The target is a DUF2190 family protein with the sequence: MIRTGNEKLDSRTLLLPVASGESITEATMVAIGADGYAVPATAAAGLIVAGVAMEPADNSGGEAGDMQVLVRRGAFVFDNSATVANAVKKTDILKTCYIEDSVTVSMSSTGSSPAGTVLAVDDDGVTVEFNQPTMPATNN

The starting binder is a nanobody, numbered sequentially along its chain: QLQLVESGGGLVQAGGSMRLSCAASRNIENDIVGWHRQAPGKQRELVAKIFDGGTSYVDSVKGRFTISRDNTKNTVYLQMNSLKVEDTAVYYCAAKLGAFPPAYWGQGTQVTVSS

The predicted pose of the binder on its target:
């Protein structure tokens, strides 16, 4: 079991319980499923992207929450989709991109969940920002 | 630090085959490794990539090119079949550990397809 010894992390760092049977690889995108547990990000509807895993977390033999994963928000560089129609373009800067897999983003929302905000597109990939969730409008 | 060295380029007739190699200075099993190419006067474009979750290809090379990896040799290959004049470019290998910068690039190897 990998744990941090810190009582408080900076405002962009989360320590999340990992779903049963999941293994999370360092430097990959992590999402939260409907049950509130961390999973590798996949092209599936209903996921909430948490950020990028800063260390591996292998819960492949455990029950939900037996492992925790250290996740950082902020900005990271993902691979662009190899499918030309779905590729993130420089004209998409400040638009939402979507999960293609745990290391790849695209502009296709079909059957997927939002990944983050596009900040840059270049030969190294797509810079994606994981902001705090938008606060719902208050009713007062 | 990661060093990448491409080899295997050269001159080939259209319809021919060629295999490129990308040798890495460390284990790249957990890296996203890609082949990119830049034709004269064009921007560099992704050709193929390989990572833990599989492979992907740009549409123009699907069915003709195959990316593969030999982790015992820290080497990634690009097998190019049914080559076309349009495949003429400098081919670059690049590697990055997931979403963590930086990406590392090789120096490139020239592929020239003659009609």
């Amino acid at each position: 079991m990998i744990r941090t010894g810190n009582e408080k992390l900076d405002s962009r760092t989360l320590l999340l319980p990992v779903a049963s049977g999941e293994s999370i690889t360092e430097a990959t995108m992590v999402a939260i499923g409907a049950d509130g547990y961390a999973v590798p990000a996949t092209a599936a509807a209903g996921l909430i992207v948490a950020g990028v895993a800063m260390e591996p977390a292998d819960n492949s033999g455990g029950e939900a929450g037996d492992m925790q994963v250290l996740v950082r928000r902020g900005a990271f560089v993902f691979d662009n989709s190899a499918t030309v129609a779905n590729a993130v373009k420089k004209t998409d800067i400040l638009k939402t991109c979507y999960i293609e897999d745990s290391v790849t983003v695209s502009m296709s929302s079909t059957g997927s969940s939002p990944a983050g905000t596009v900040l840059a597109v270049d030969d190294d990939g797509v810079t994606v920002e994981f902001n705090q969730p938008t606060m719902p409008a208050t009713n007062n | 630090q990661l060093q990448l060295v491409e080899s295997g380029g050269g001159l080939v007739q259209a319809g021919g085959s060629m295999r490129l190699s990308c040798a890495a200075s460390r284990n790249i099993e957990n890296d996203i490794v890609g082949w990119h190419r830049q034709a004269p006067g064009k921007q560099r474009e992704l050709v193929a990539k390989i990572f833990d979750g599989g492979t992907s290809y740009v549409d123009s090379v699907k069915g003709r090119f195959t990316i593969s990896r030999d982790n015992t040799k820290n080497t990634v290959y690009l097998q190019m079949n049914s080559l076309k004049v349009e495949d003429t470019a400098v081919y670059y290998c690049a590697a990055k550990l997931g979403a963590f910068p930086p990406a590392y690039w090789g120096q490139g190897t020239q592929v020239t397809v003659s009609s």

All structures and binding outcomes described here are predicted from models of the complex rather than measured.

The first mutant carries K49P in CDR2 of the binder, where the lysine lies against target D79, forms a salt bridge with it and hydrogen-bonds to target T104. Predicted binding is greatly reduced, and the starting design remains the current lead. The mutant cannot be placed reliably on the target. Proline removes the positive charge and also constrains the backbone, and either effect could contribute.

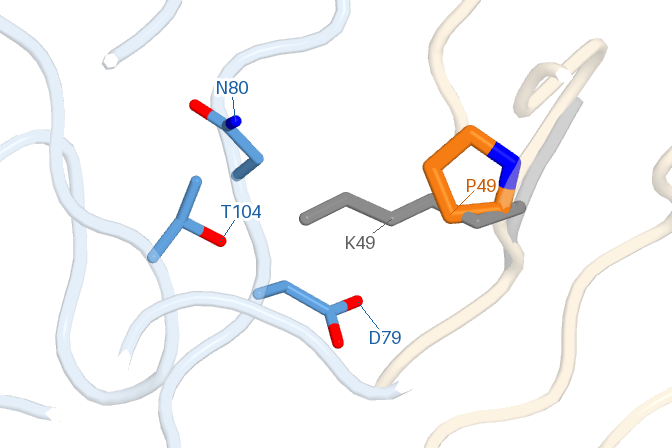
K49P overlaid on the starting pose near target D79, N80 and T104, with the old side chain in gray, the new one in orange and target residues in blue. Throughout, dashed lines are the polar contacts of just the one model drawn; the description keeps to bonds found in a majority of the models.

G98W puts the largest side chain on a CDR3 glycine that only grazes target A27, V77 and V103. Predicted affinity is far lower, and no well-defined complex emerges. The loop probably has little room here, or needs a backbone shape that glycine adopts more easily than other residues.

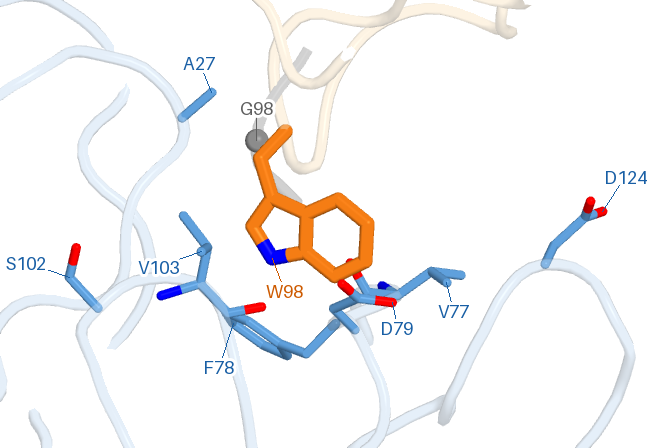
G98W among target residues including A27, V77, D79 and V103.

Further along CDR3, A103V enlarges an alanine that rests against target D124. Predicted binding is reduced, and the binder's position becomes uncertain. A branched, nonpolar side chain may fit less well than a single methyl group beside the aspartate.

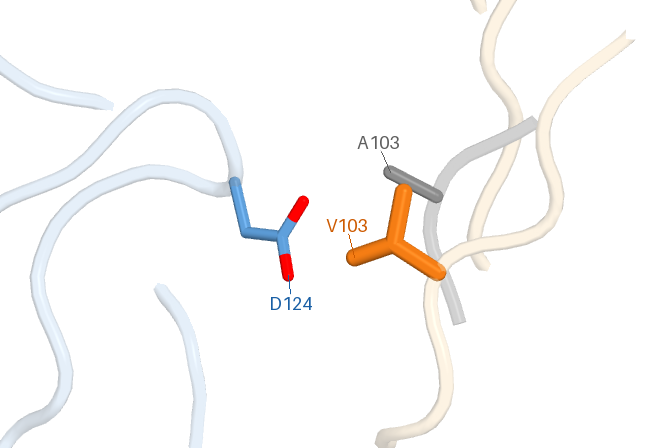
A103V beside target D124.

K49N replaces the lysine that engages target D79 and T104 with a shorter, neutral amide. The result is much lower predicted affinity, with no dependable model of the contacts. Asparagine lacks the backbone constraints of proline, so the two results together suggest that the charge and reach of lysine matter.

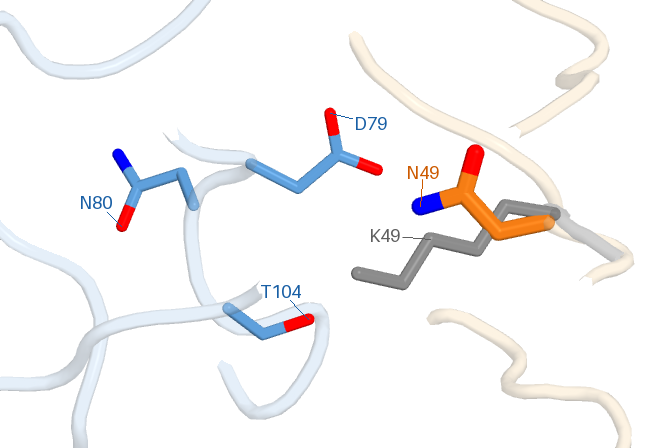
K49N overlaid on the starting pose, with target D79, N80 and T104.

In L97I, a CDR3 leucine in marginal contact with target A27 becomes its isomer. Predicted binding is sharply reduced, and the model settles on no clear arrangement. The original contact does not explain so large an effect, although branching next to the backbone might disturb the loop.

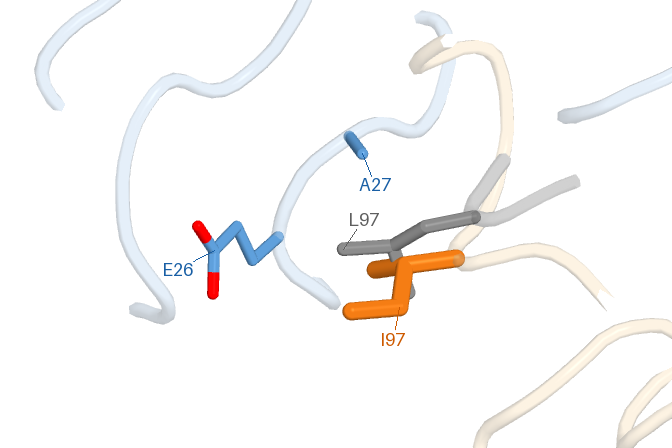
L97I near target E26 and A27.

A103N places a polar amide where the binder's alanine meets target D124. Predicted affinity is far lower, and the binding mode is unresolved. Asparagine could in principle hydrogen-bond to an aspartate, but this result and that of valine suggest that small size counts for more than polarity here.

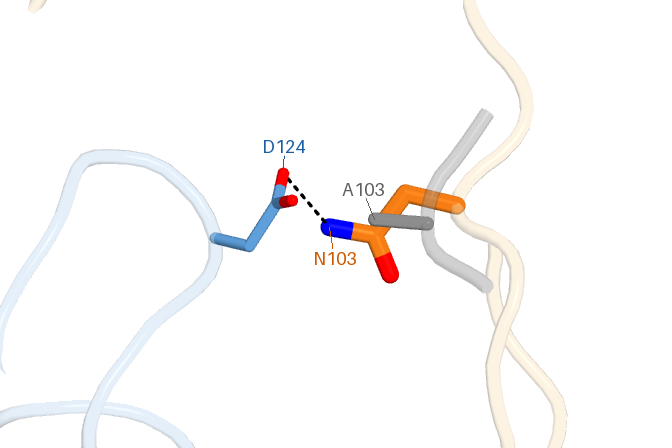
A103N next to target D124.

The next mutant combines K96V and A103R in CDR3. Binder K96 lies along target V77 and hydrogen-bonds to its backbone, while A103 touches target D124. Predicted binding is greatly reduced, leaving no trustworthy complex to inspect. Valine has no polar side-chain group, and arginine may be too bulky despite a charge that complements the aspartate. The two effects cannot be separated.

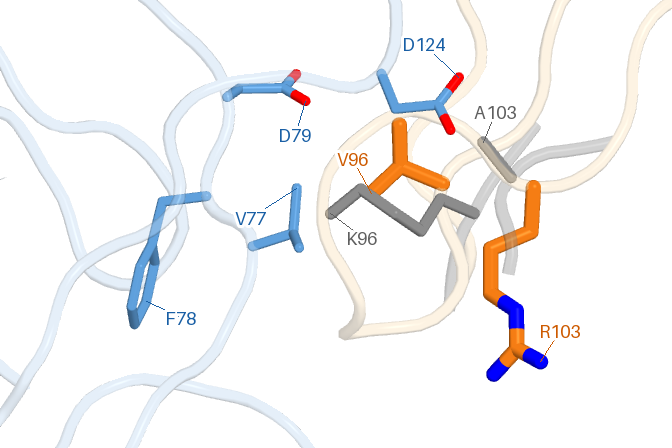
K96V and A103R overlaid on the starting pose, with target V77, F78, D79 and D124.

G54R adds a long, positive side chain at a CDR2 position that has no consistent contact with the target. Predicted binding is improved, and this mutant becomes the current lead. R54 makes only glancing contact with target D101 and S102, while binder K49 gains a hydrogen bond to the backbone of target N80. General attraction to this acidic surface may contribute, although R54 forms no salt bridge in the model.

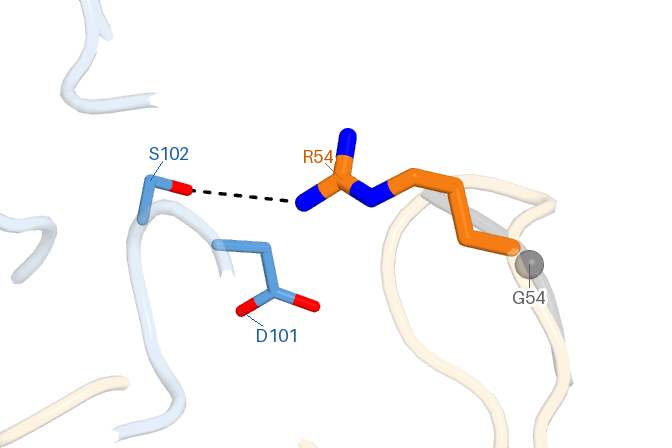
G54R near target D101 and S102.

With R54 retained, G98K changes the glycine that lies close to target A27, V77 and V103. Predicted affinity is much lower than that of the current lead, and the binder has no reliable placement. Extra positive charge is therefore not favored everywhere. As with tryptophan, crowding or an altered loop shape is the likely cause.

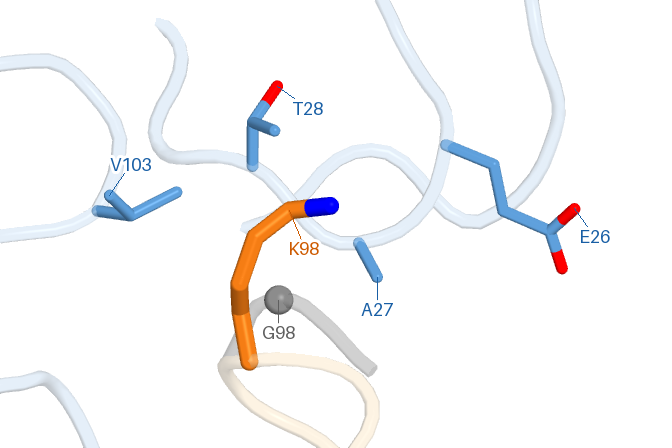
G98K with target E26, A27, T28 and V103.

K96R and A103P together alter the lysine bonded to the backbone of target V77 and the alanine against target D124. The pair leaves predicted binding strongly reduced and the interface undefined. Arginine preserves the charge but changes its geometry, and proline may reshape the base of CDR3. Either change, or both, could be responsible.

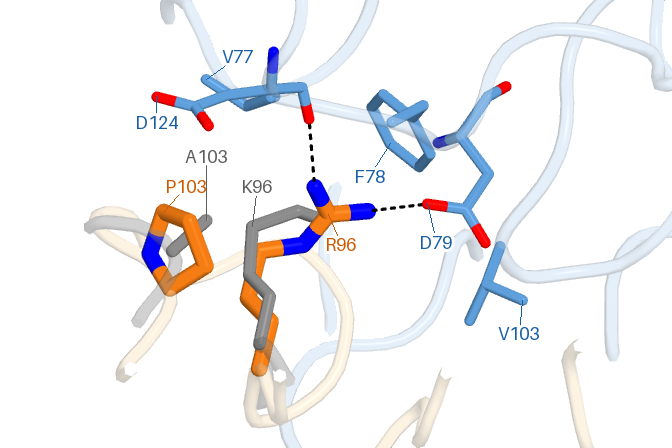
K96R and A103P with target V77, F78, D79, V103 and D124.

Another double mutant pairs V58A in CDR2 with L97F in CDR3. Both original residues make only light contact, V58 with target A82 and L97 with target A27. Predicted affinity is higher, so both changes join G54R in the current lead. A58 remains peripheral, whereas F97 now packs against target E26 and A27. Binder K96 gains a salt bridge to target D79, while K49 loses its bond to the target N80 backbone and binder F100 loses its packing against target E26. The broad aromatic face of F97 is a plausible source of the gain, but neither change is tested alone.

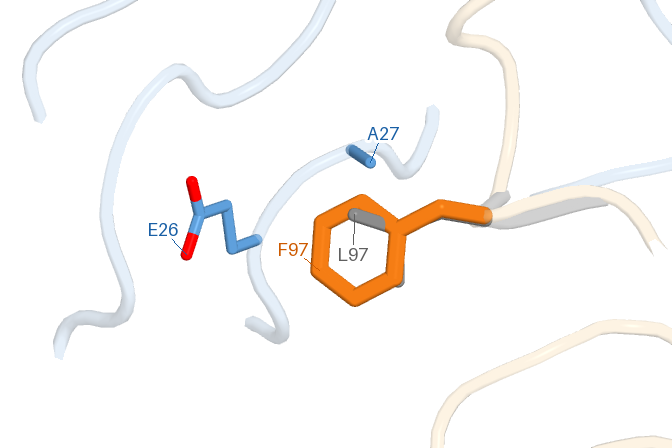
L97F beside target E26 and A27.

F100M changes the CDR3 phenylalanine that sits on a hydrophobic patch formed by target A27, V52, M54 and F76. Predicted binding is reduced. Methionine keeps the other contacts but no longer packs against target V52, suggesting that a flexible, slender chain covers this patch less fully than a ring.

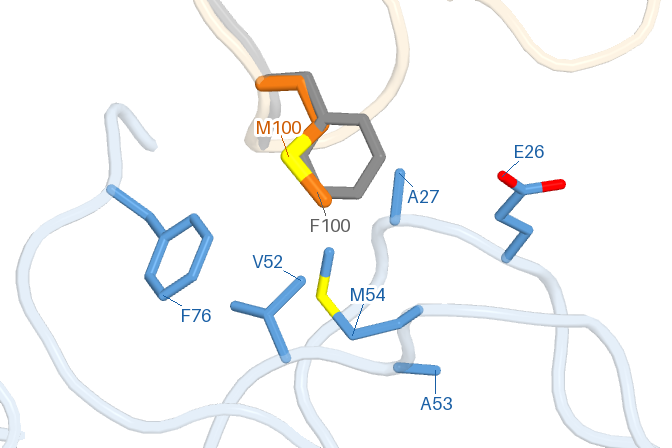
F100M among target E26, A27, V52, A53, M54 and F76.

In CDR2, F51S removes a ring that rests on target T28 and V103 in the current lead. This mutant has lower predicted affinity. Serine makes no persistent contact with the target, and although binder F100 regains its packing against target E26, that apparently does not make up for the lost nonpolar surface.

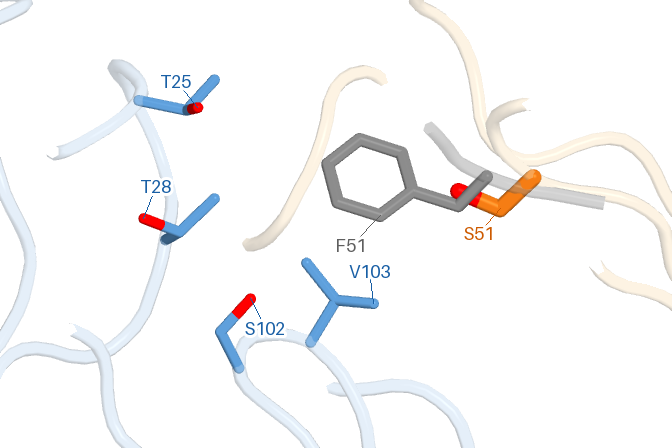
F51S near target T25, T28, S102 and V103.

K49N is now made in the current lead, where the lysine still pairs with target D79 and hydrogen-bonds to target T104. Predicted binding is reduced, though this time the complex remains well defined. N49 hydrogen-bonds to target D79, but the salt bridge and the bond to T104 are gone, and binder K96 also loses its salt bridge to D79. A neutral hydrogen bond seems only a partial substitute for the charge pairing. The changes carried forward may help the binder hold its position without it.

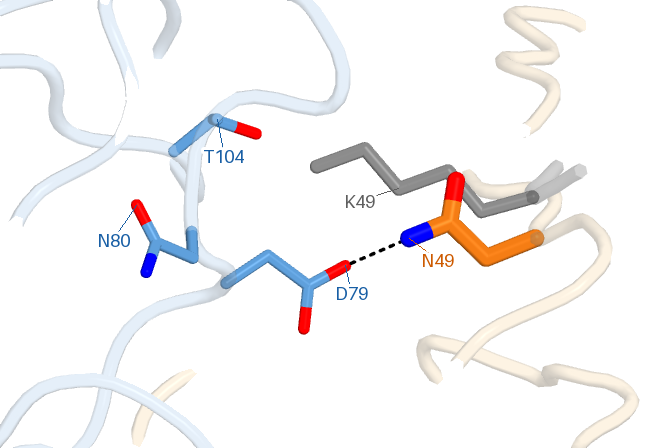
K49N with target D79, N80 and T104.

I32V trims a methyl group from the CDR1 residue that packs against target D79 and V103. Predicted binding is improved, and V32 is carried forward in the current lead alongside R54, A58 and F97. Valine touches the same target residues, so the contacts do not explain the gain. The smaller side chain may simply fit more comfortably.

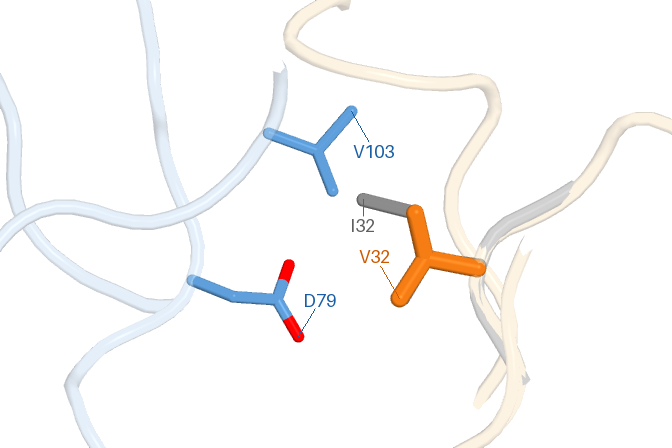
I32V beside target D79 and V103.

K96R and F97I change neighboring CDR3 residues. The lysine contacts target V77, bonds to its backbone and forms a salt bridge with target D79, while the phenylalanine covers target E26 and A27. Predicted affinity is lower. R96 keeps the lysine's interactions and adds packing against target F78 and a hydrogen bond to the backbone of target D124. However, I97 only brushes target A27, and binder V32 stops packing against target D79. Lost packing may outweigh the new contacts, in line with the earlier L97I result, although a cost from arginine cannot be excluded.

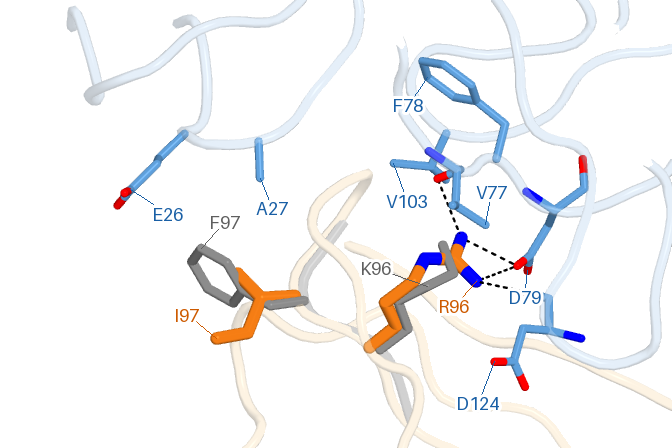
K96R and F97I with target residues including E26, A27, V77, D79 and D124.

K49R is combined with G98L, changing both the lysine that binds target D79 and T104 and the glycine near target A27, V77 and V103. Predicted binding is greatly reduced, and no credible docking arrangement results. Leucine may meet the same difficulty as tryptophan and lysine at position 98, so this mutant says little about arginine at position 49.

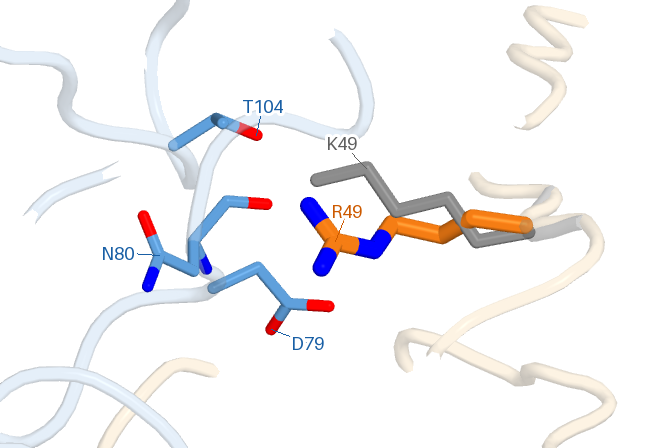
K49R overlaid on the current lead's pose, with target D79, N80 and T104.

K49M and F100W respectively neutralize the partner of target D79 and T104 and enlarge the ring on target A27, V52, M54 and F76. Predicted affinity is far lower, and the contacts cannot be assigned with confidence. Methionine cannot form the salt bridge, and tryptophan may be too large for the patch, but the share of each is unknown.

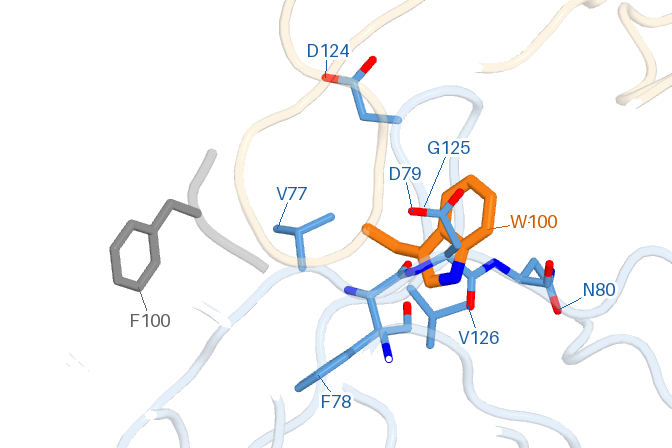
F100W overlaid on the current lead's pose, with target residues including V77, F78, D79 and D124.

The best design in the series carries I32V, G54R, V58A and L97F. Its interface is modeled with confidence, and its predicted binding is greatly improved over the start.

Its sequence is: QLQLVESGGGLVQAGGSMRLSCAASRNIENDVVGWHRQAPGKQRELVAKIFDGRTSYADSVKGRFTISRDNTKNTVYLQMNSLKVEDTAVYYCAAKFGAFPPAYWGQGTQVTVSS

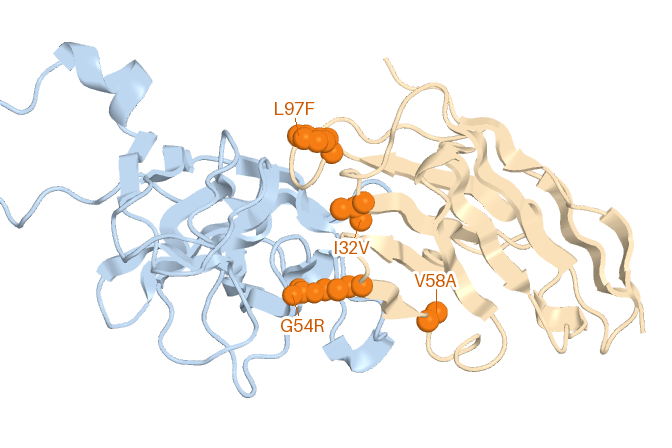
The whole final complex, with the target in pale blue, the binder in pale orange and side chains that differ from the start as orange spheres.

The predictions favor a binder that combines a closely fitting, hydrophobic CDR3 with positive charge around target D79. In CDR3, A99 makes backbone-to-backbone hydrogen bonds with target A27 and V77. Phenylalanine at binder position 100 covers target A27, V52, M54 and F76, and phenylalanine at 97 lies against target E26 and A27. Binder K49 and K96 both form salt bridges with target D79, with the evidence for lysine most direct at position 49. Around target V103, the predictions favor an aromatic ring at binder position 51 and valine over isoleucine at 32, with arginine at 54 near target D101. Binder R44, L46 and W105 add framework contacts with target A82, D123 and D124, although none of these positions is varied.

The predictions also favor keeping glycine at binder position 98 and alanine at 103, since every mutant that enlarges either fares worse. They disfavor removing the charge at 49, placing isoleucine at 97, or giving up the ring at 51 or 100. A CDR3 residue that hardly touches this target is not necessarily free to change, probably because it helps shape the loop that does.